# Antibody mutations against a Pseudomonas phage tail assembly chaperone-like protein

The target is a phage tail assembly chaperone-like domain-containing protein from Pseudomonas.

Target sequence: MFAKWIEEDGRFAFELTDNGGIEISDDEHAALFEPHQMVKIIGRGVDGRPELQDPPQPTADELAAIERTWRDNQLSLTDGVVTRHRDELEDGSETTLTATQYAELQTYRRVLRGWPESGEFPLKEHRPVAPSWLAIQSQ

Starting antibody Fv, numbered sequentially along its heavy (H:) and light (L:) chains: VH: EVQLVESGGGLVQPGGSLRLSCAASGFTISYDFIHWVRQAPGKGLEWVASILASRGYTYYADSVKGRFTISADTSKNTAYLQMNSLRAEDTAVYYCARHIAGYPNKLDYWGQGTLVTVSS VL: DIQMTQSPSSLSASVGDRVTITCRASQSIDYFLAWYQQKPGKAPKLLIYSGFRLQSGVPSRFSGSRSGTDFTLTISSLQPEDFATYYCQQVYSSSWTFGQGTKVEIK

Folding the sequences together gives this model.
């Protein structure tokens, strides 16, 4: 059978008849599709032949996009908490958050806004840490 | 162009049988996974069965094991779902979908669906 | 079987809103997760594969992320055509389970 690399899809197409790809044996095909190999990918080897490979790691740009999305979601998650506190102050009501908690929240949000400019970005181990009381009240 | 076209749906009584077909064009079905995925009216997606015909691998959801059989005819480039001992809860739209084996794993092409109604 | 727990089951939003949908796997599935969009009477459409990678032809306002076993689909600025039901699916093991779905409705 034949294995042809499809550039636009980043994968091999397999066919019994010559598709312009590399001829492979039935044993080679069987080895690529062993049931217990669910965590490998079928990539293009240095010789152009299909081979089992580890999944590619995210690129630096992909990691940056992931971390920007995470940061934006954290800001969005806390928008309602900020709005409620400001509404309570404007109404003259007793606030749900203490002044210390609100200051901690504002510090967290400021650090979040600066996360992409941090020297630790995009390392997820170094994400800004939410106040402990916020983790209980929100995602 | 990759296409998948389901057929064979219809009205059947409980305990009855139907055979669904998934005709493929633009690729050879035996070397990619073909999945059957169903959706009961107003409900979510449920994986039903899968086949990799080139290796003879078949997989079934627990809800259909022993009642449904997935198969393929490579000369017709068509997958089948033989559904026996049908129950009211099998009422759904049945989709077939292509799954490219290896990385990335994804169901990238879907058919239009065929409705199966199991009712007295 | 790997269970996929999707939340919320539904949400209401306005055009221009940021929408987030989460999906939790019952065990590690690495990045073997896909997101689909489905409109009434239509087949599902693939949006995101490998947890974060955009399928060809999908607008860049869609993005995916992972934190451990938690996956998030984000629509950065909701458009009228984005009102639909969204599903996650694990593609890690041979049971290929879907989440329950999230219906995104106009507010």
């Amino acid at each position: 059978m034949f294995a042809k690399w499809i550039e636009e899809d980043g994968r091999f197409a397999f066919e019994l008849t010559d598709n312009g790809g590399i001829e492979i044996s039935d044993d080679e095909h069987a080895a690529l599709f062993e049931p217990h190999q669910m965590v490998k990918i079928i990539g293009r080897g240095v010789d152009g032949r299909p081979e089992l490979q580890d999944p590619p790691q995210p690129t630096a740009d992909e990691l940056a996009a992931i971390e920007r999305t995470w940061r934006d979601n954290q800001l969005s998650l806390t928008d309602g908490v900020v709005t409620r506190h400001r509404d309570e102050l404007e109404d003259g009501s007793e606030t749900t958050l203490t002044a210390t908690q609100y200051a901690e929240l504002q510090t967290y949000r400021r650090v979040l806004r600066g996360w992409p400019e941090s020297g630790e970005f995009p390392l997820k181990e170094h994400r800004p840490v939410a106040p402990s009381w916020l983790a209980i009240q929100s995602q | 162009e990759v296409q998948l076209v389901e057929s064979g749906g219809g009205l059947v009584q409980p305990g009855g049988s139907l055979r669904l077909s998934c005709a493929a064009s633009g690729f050879t079905i035996s070397y990619d996974f073909i999945h059957w995925v169903r959706q009961a009216p107003g409900k979510g997606l449920e994986w039903v069965a899968s086949i990799l015909a080139s290796r003879g691998y078949t997989y079934y959801a627990d809800s259909v094991k022993g009642r449904f059989t997935i198969s393929a005819d490579t000369s017709k480039n068509t997958a089948y779902l033989q559904m026996n001992s049908l129950r009211a809860e099998d009422t759904a739209v049945y989709y077939c979908a292509r799954h490219i084996a290896g990385y990335p794993n994804k169901l990238d092409y879907w058919g239009q669906g065929t409705l199966v109604t199991v009712s007295s | 079987d790997i269970q996929m727990t999707q939340s919320p089951s539904s949400l209401s939003a306005s055009v221009g809103d940021r929408v987030t949908i989460t999906c939790r796997a019952s065990q590690s599935i690495d990045y073997f997760l896909a997101w689909y969009q489905q409109k009434p009477g239509k087949a599902p459409k693939l949006l995101i594969y490998s947890g974060f990678r955009l399928q060809s032809g999908v607008p860049s306002r869609f993005s995916g992320s992972r934190s451990g076993t938690d996956f998030t689909l984000t629509i950065s600025s909701l458009q009228p055509e984005d009102f639909a039901t969204y599903y996650c699916q694990q593609v890690y093991s041979s049971s290929w389970t879907f989440g329950q779905g999230t219906k995104v409705e106009i507010k």

All structures and binding effects here are computed predictions, and none has been measured.

1. Q: What does H:Y31E + L:F32P do to the starting design, our first baseline? A: It is predicted to diminish binding greatly, and no reliable pose emerges. In CDR-H1, H:Y31 lies against target M1, F14, E15 and H29; in CDR-L1, L:F32 covers V39 and P55 (unprefixed residues are always the target's). Removing both rings and putting an acid near E15 are plausible causes.

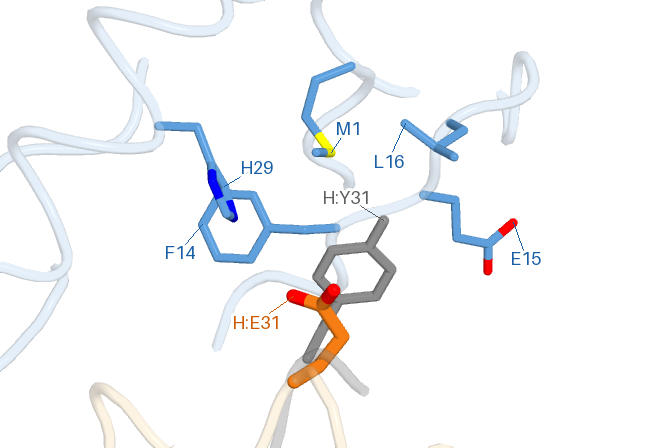
H:Y31E beside target M1, F14, E15, L16 and H29, with the old side chain gray, the new one orange and target residues blue. Here and below, any dashes link polar atoms that lie close in one sampled model; the description keeps to bonds found in a majority of the models.

2. Q: How does H:R55S + L:Y92L fare? A: Predicted binding diminishes sharply, with no dependable model of the complex. H:R55 in CDR-H2 forms a salt bridge with D26, hydrogen-bonds to H29 and lies along A30 and F33. Serine has neither the charge nor the reach for this, while leucine removes the CDR-L3 ring resting on V39.

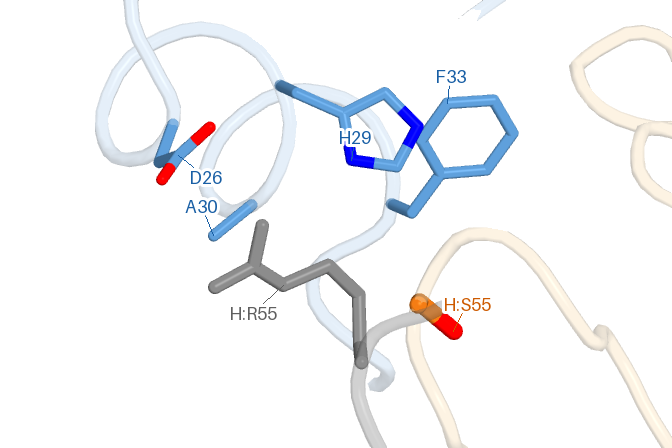
H:R55S with target D26, H29, A30 and F33.

3. Q: What follows from H:S54D + H:R98Y? A: A large drop in binding is predicted, and the pose becomes uncertain. H:S54 only grazes H29, and H:R98 sits near the like-charged R11. Removing that repulsion might seem helpful, so the contacts do not explain the loss.

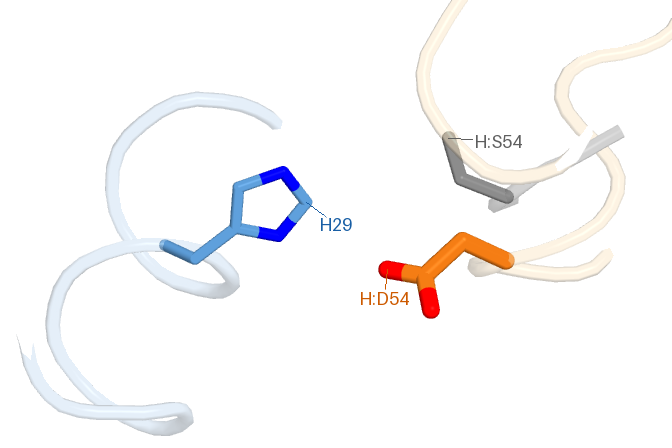
H:S54D near target H29.

4. Q: What about H:Y31F + H:Y57E? A: Predicted binding is about unchanged, and the baseline stays. Phenylalanine keeps M1, F14 and H29, suggesting that the hydroxyl is dispensable. Glutamate gives up H:Y57's backbone hydrogen bond to F33 and its contact with F33 and P35. H:R55 loses its bonds too, but new links from H:D32 to R11 and L:R53 to the P56 backbone may compensate.

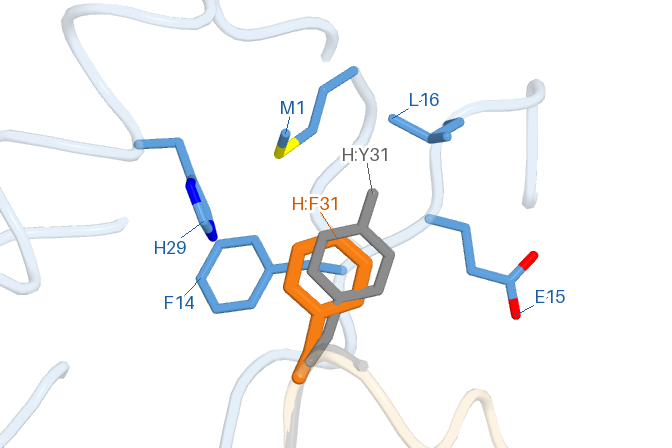
H:Y31F with target M1, F14, E15, L16 and H29.

5. Q: What is the effect of H:L52G + H:Y57L? A: This mutant is predicted to diminish binding. Both original CDR-H2 side chains touch target F33, and neither replacement holds a steady contact. H:Y31 also slips off M1 and F14, and the H:R55 salt bridge breaks. Uncovering these nonpolar surfaces probably contributes.

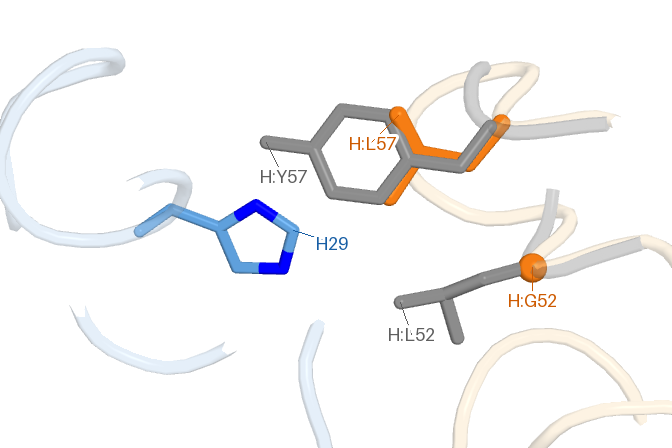
H:Y57L and H:L52G near target H29, with the old binder laid onto the new pose.

6. Q: Where does H:R98E + H:G102L + L:F32M + L:S94Y lead? A: Binding is predicted to diminish greatly, leaving no trustworthy pose. Glutamate could in principle attract R11, and L:S94 has no stable contact to lose. However, leucine may crowd the CDR-H3 glycine's place beside K40, I41 and I42, and methionine removes the flat ring over V39 and P55.

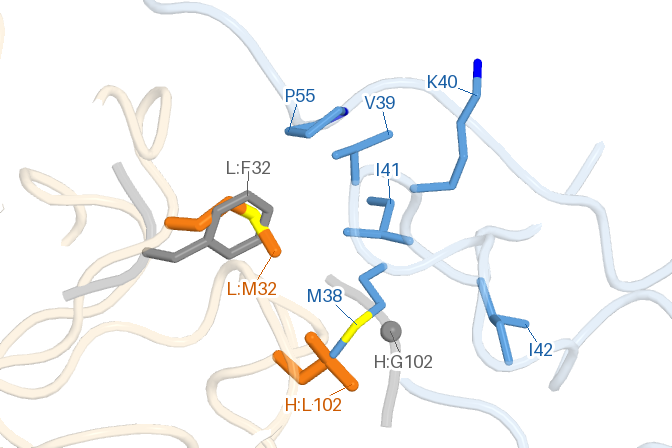
L:F32M and H:G102L with target M38, V39, K40, I41, I42 and P55.

7. Q: How does H:Y103W + L:F32W compare? A: It is predicted to boost binding and becomes the baseline. The tryptophans keep their predecessors' partners: I41 and P56 for H:W103, V39 and P55 for L:W32. Broader rings probably cover this proline-rich, nonpolar surface better. H:D32 also gains a salt bridge with R11, and L:R53 a hydrogen bond to the P56 backbone.

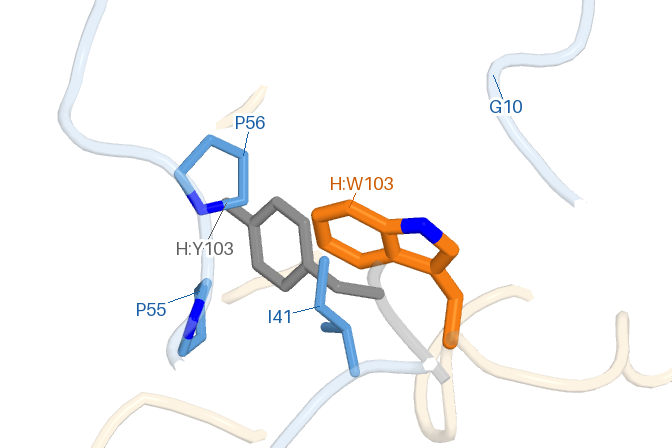
H:Y103W with target G10, I41, P55 and P56.

8. Q: What happens with H:T28R + H:P104R + L:Y31E + L:F52L? A: Predicted binding falls steeply, and the antibody has no clear placement. The mutations remove H:T28's hydrogen bond to E15 and the CDR-L2 ring that rests against P58, E62 and I66. Arginine at H:104 could also be repelled by nearby K40, whereas L:Y31 has no lasting contact. Their separate effects are unknown.

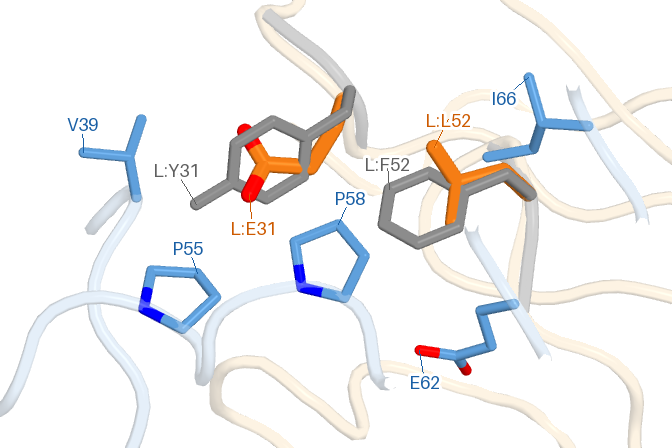
L:F52L and L:Y31E with target V39, P55, P58, E62 and I66, the mutant laid onto the earlier design's pose.

9. Q: What comes of H:T28S + H:A101V? A: The pair is predicted to diminish binding. Serine retains a hydroxyl but not the hydrogen bond to E15, perhaps because threonine's methyl helps orient it. Valine meets M38 instead of F33, suggesting that alanine better fits the space beside that ring.

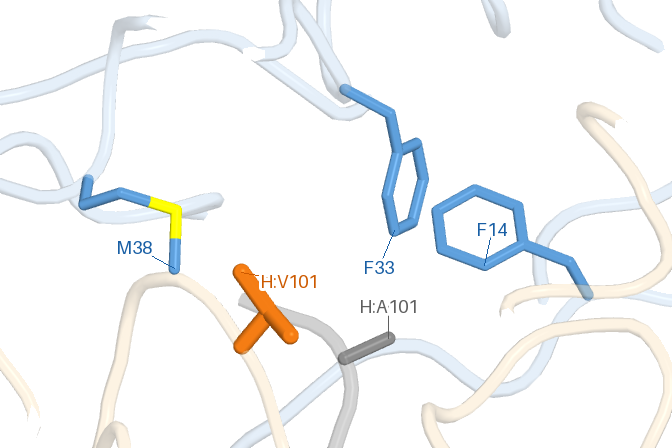
H:A101V among target F14, F33 and M38.

10. Q: How does H:Y31L + H:G102T + L:W32Y + L:W96N perform? A: Diminished binding is predicted. H:L31 contacts M1, F14 and E15 but lacks tyrosine's hydrogen bond to the L16 backbone. H:T102 keeps the main-chain bond to I42 and adds contact with R11 and I42. L:Y32 bonds to the V39 backbone but leaves P55, a possible cost. Neither residue at L:96 steadily engages the target.

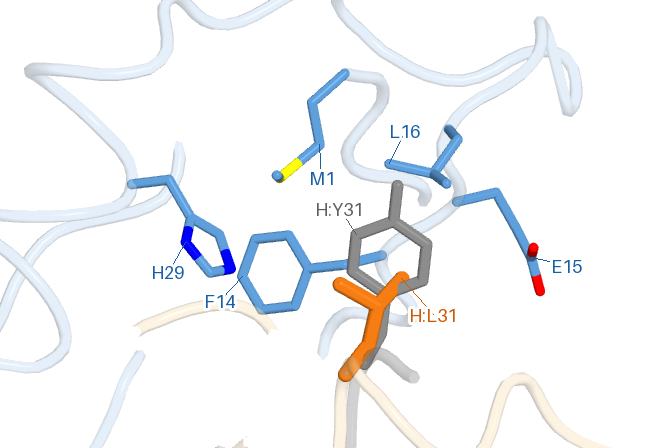
H:Y31L with target M1, F14, E15, L16 and H29.

11. Q: What does H:R55K + L:R53T change? A: It is predicted to diminish binding severely, and no convincing pose remains. Each arginine pairs with a target acid, H:R55 with D26 and L:R53 with E62, and L:R53 also bonds to the P56 backbone. Threonine loses the charge, while lysine keeps it but lacks arginine's flat, multi-donor head.

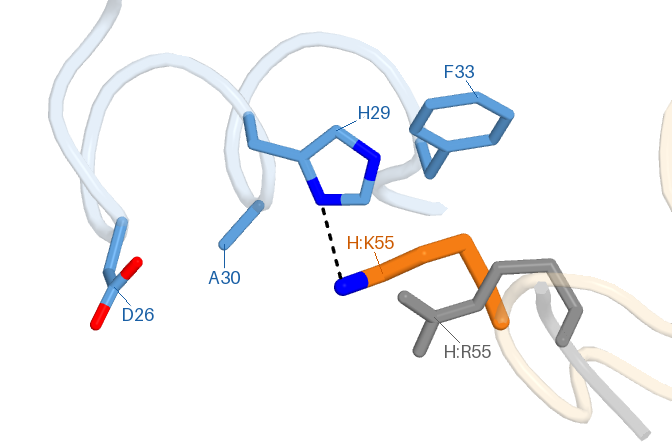
H:R55K with target D26, H29, A30 and F33.

12. Q: And H:I34M + H:R55Q + H:W103Y + L:W32F? A: Predicted binding diminishes. Glutamine hydrogen-bonds to H29 and touches A30 and F33, but cannot form the D26 salt bridge. H:Y103 keeps I41 and loses P56, L:F32 retains V39 and P55, and H:34 stays out of steady contact. Light-chain framework contacts with T69 also disappear, so several losses may add up.

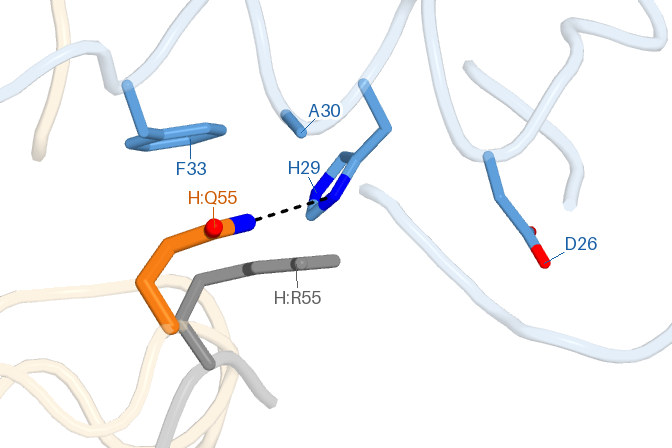
H:R55Q with target D26, H29, A30 and F33.

13. Q: What results from H:Y31I + H:R55Y? A: A large decrease in binding is predicted, without a credible pose. Tyrosine cannot replace arginine's charge opposite D26. Isoleucine cannot make H:Y31's side-chain bond to the L16 backbone, and its branching near the main chain may fit poorly against F14 and E15.

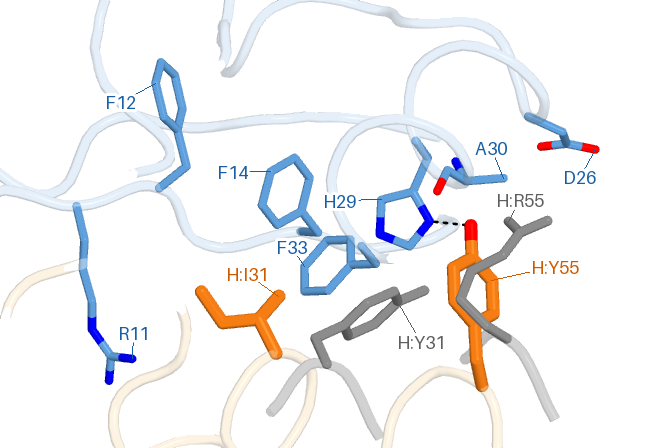
H:R55Y and H:Y31I with target R11, F12, F14, D26, H29, A30 and F33.

14. Q: What does H:Y57M + H:P104F bring? A: Binding is predicted to get a boost, making this the new baseline. H:P104 only brushes M38 and K40, whereas phenylalanine settles against P55 and P56, and aromatic rings generally stack well on proline. H:W103 shifts from P56 to G10 and R11, while H:D32 loses its salt bridge. Methionine, like tyrosine, only skims F33, so the new ring is the likelier contributor.

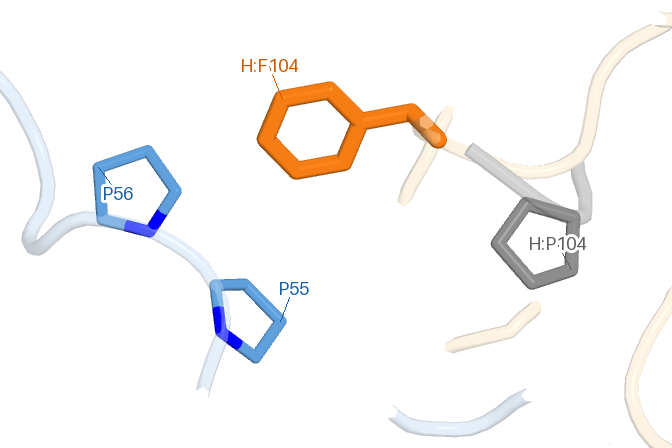
H:P104F beside target P55 and P56, with the old binder laid onto the new pose.

15. Q: How about H:Y31L + H:K106Y + L:Y31T + L:S94P? A: This combination is predicted to boost binding and takes over as the baseline. Leucine preserves contact with M1, F14, E15 and L16, and L:P94 lightly touches M38. H:106 and L:31 have no steady partners before or after. Elsewhere, H:T28 reaches L16, H:R55 bonds to the D26 backbone and L:W96 meets M38, so the gain may be indirect. H:Y31L also appears in mutant 10 and cannot be credited alone.

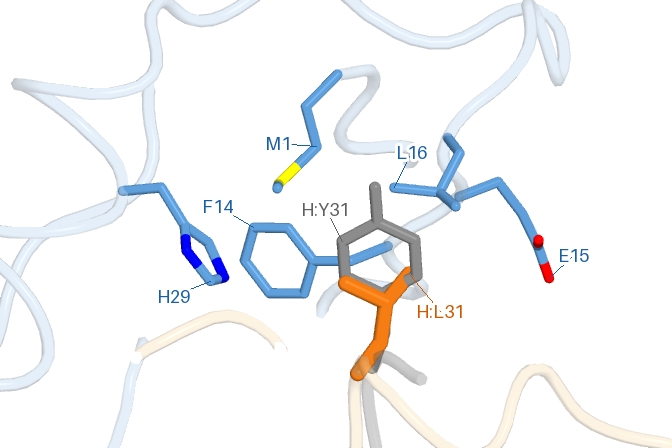
H:Y31L against target M1, F14, E15, L16 and H29.

16. Q: What is the outcome of H:S30G + H:G102E? A: Predicted binding diminishes greatly. Glycine at H:30 gives up only a faint contact with L16. H:E102 keeps the main-chain bond to I42 but presses against F33 and I42. Placing a charge among these nonpolar groups is probably costly, and the loop may also need glycine's flexibility.

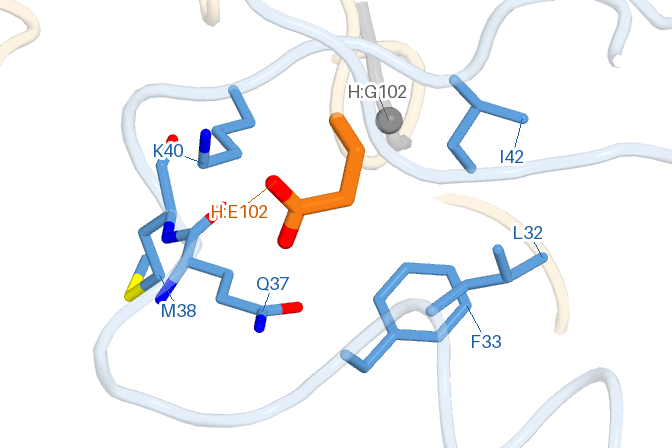
H:G102E among target L32, F33, Q37, M38, K40 and I42.

17. Q: What does H:R55N + H:W103Y do? A: It is predicted to diminish binding. Short, neutral asparagine loses the bonds to D26 and H29 and merely grazes the helix. Tyrosine gives up G10 and R11 and only brushes K40 and I41. CDR-H1 also loses contact with M1 and L16 and its hydrogen bond to E15, which a restored salt bridge from H:D32 to R11 apparently cannot offset.

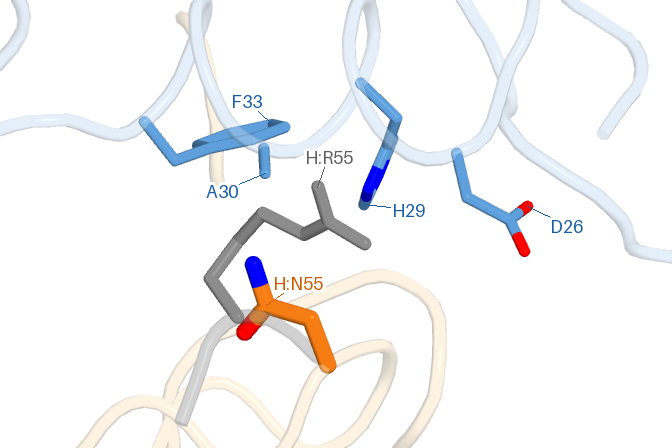
H:R55N with target D26, H29, A30 and F33.

The best design is mutant 15, which carries forward the mutations of mutants 7 and 14 and is predicted to boost binding greatly over the start. In full, it is H:Y31L + H:Y57M + H:Y103W + H:P104F + H:K106Y + L:Y31T + L:F32W + L:S94P.

Final sequence: VH: EVQLVESGGGLVQPGGSLRLSCAASGFTISLDFIHWVRQAPGKGLEWVASILASRGMTYYADSVKGRFTISADTSKNTAYLQMNSLRAEDTAVYYCARHIAGWFNYLDYWGQGTLVTVSS VL: DIQMTQSPSSLSASVGDRVTITCRASQSIDTWLAWYQQKPGKAPKLLIYSGFRLQSGVPSRFSGSRSGTDFTLTISSLQPEDFATYYCQQVYSPSWTFGQGTKVEIK

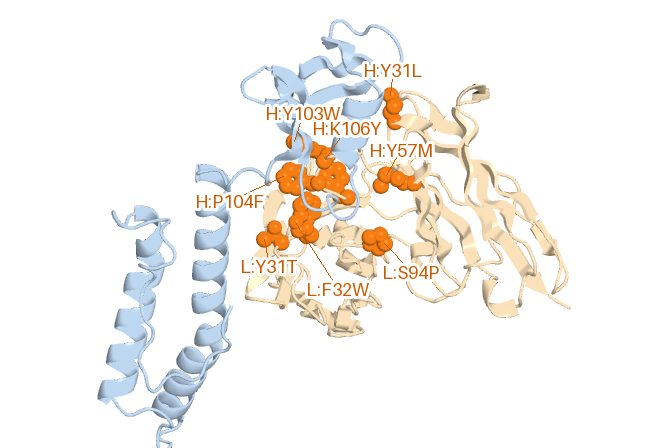
The whole final complex, with the target pale blue, the binder pale orange and side chains that differ from the start as orange spheres.

What does this target want from a binder? Because mutations always come in groups, preferences at single positions are inferences. The predictions favor broad aromatic rings on the nonpolar surface around V39, I41, P55 and P56, supplied by L:W32, H:W103 and H:F104, with L:F52 against P58 and I66. They favor arginines facing the target's acids, H:R55 at D26 and L:R53 at E62.

The modelled interface also favors leucine or an aromatic ring at H:31 for the patch around F14, and threonine at H:28 for E15. Nonpolar H:L52, H:M57 and H:A101 surround target F33, while L:Y92 and L:W96 cover V39 and M38. Glycine is preferred at H:102, where the backbone bonds to I42.

The predictions argue against replacing H:R55, even with lysine, adding a side chain at H:102, putting anything nonaromatic at L:32, or stripping away the cover on target F33. They also give no support for replacing H:R98 just because it starts near a like charge.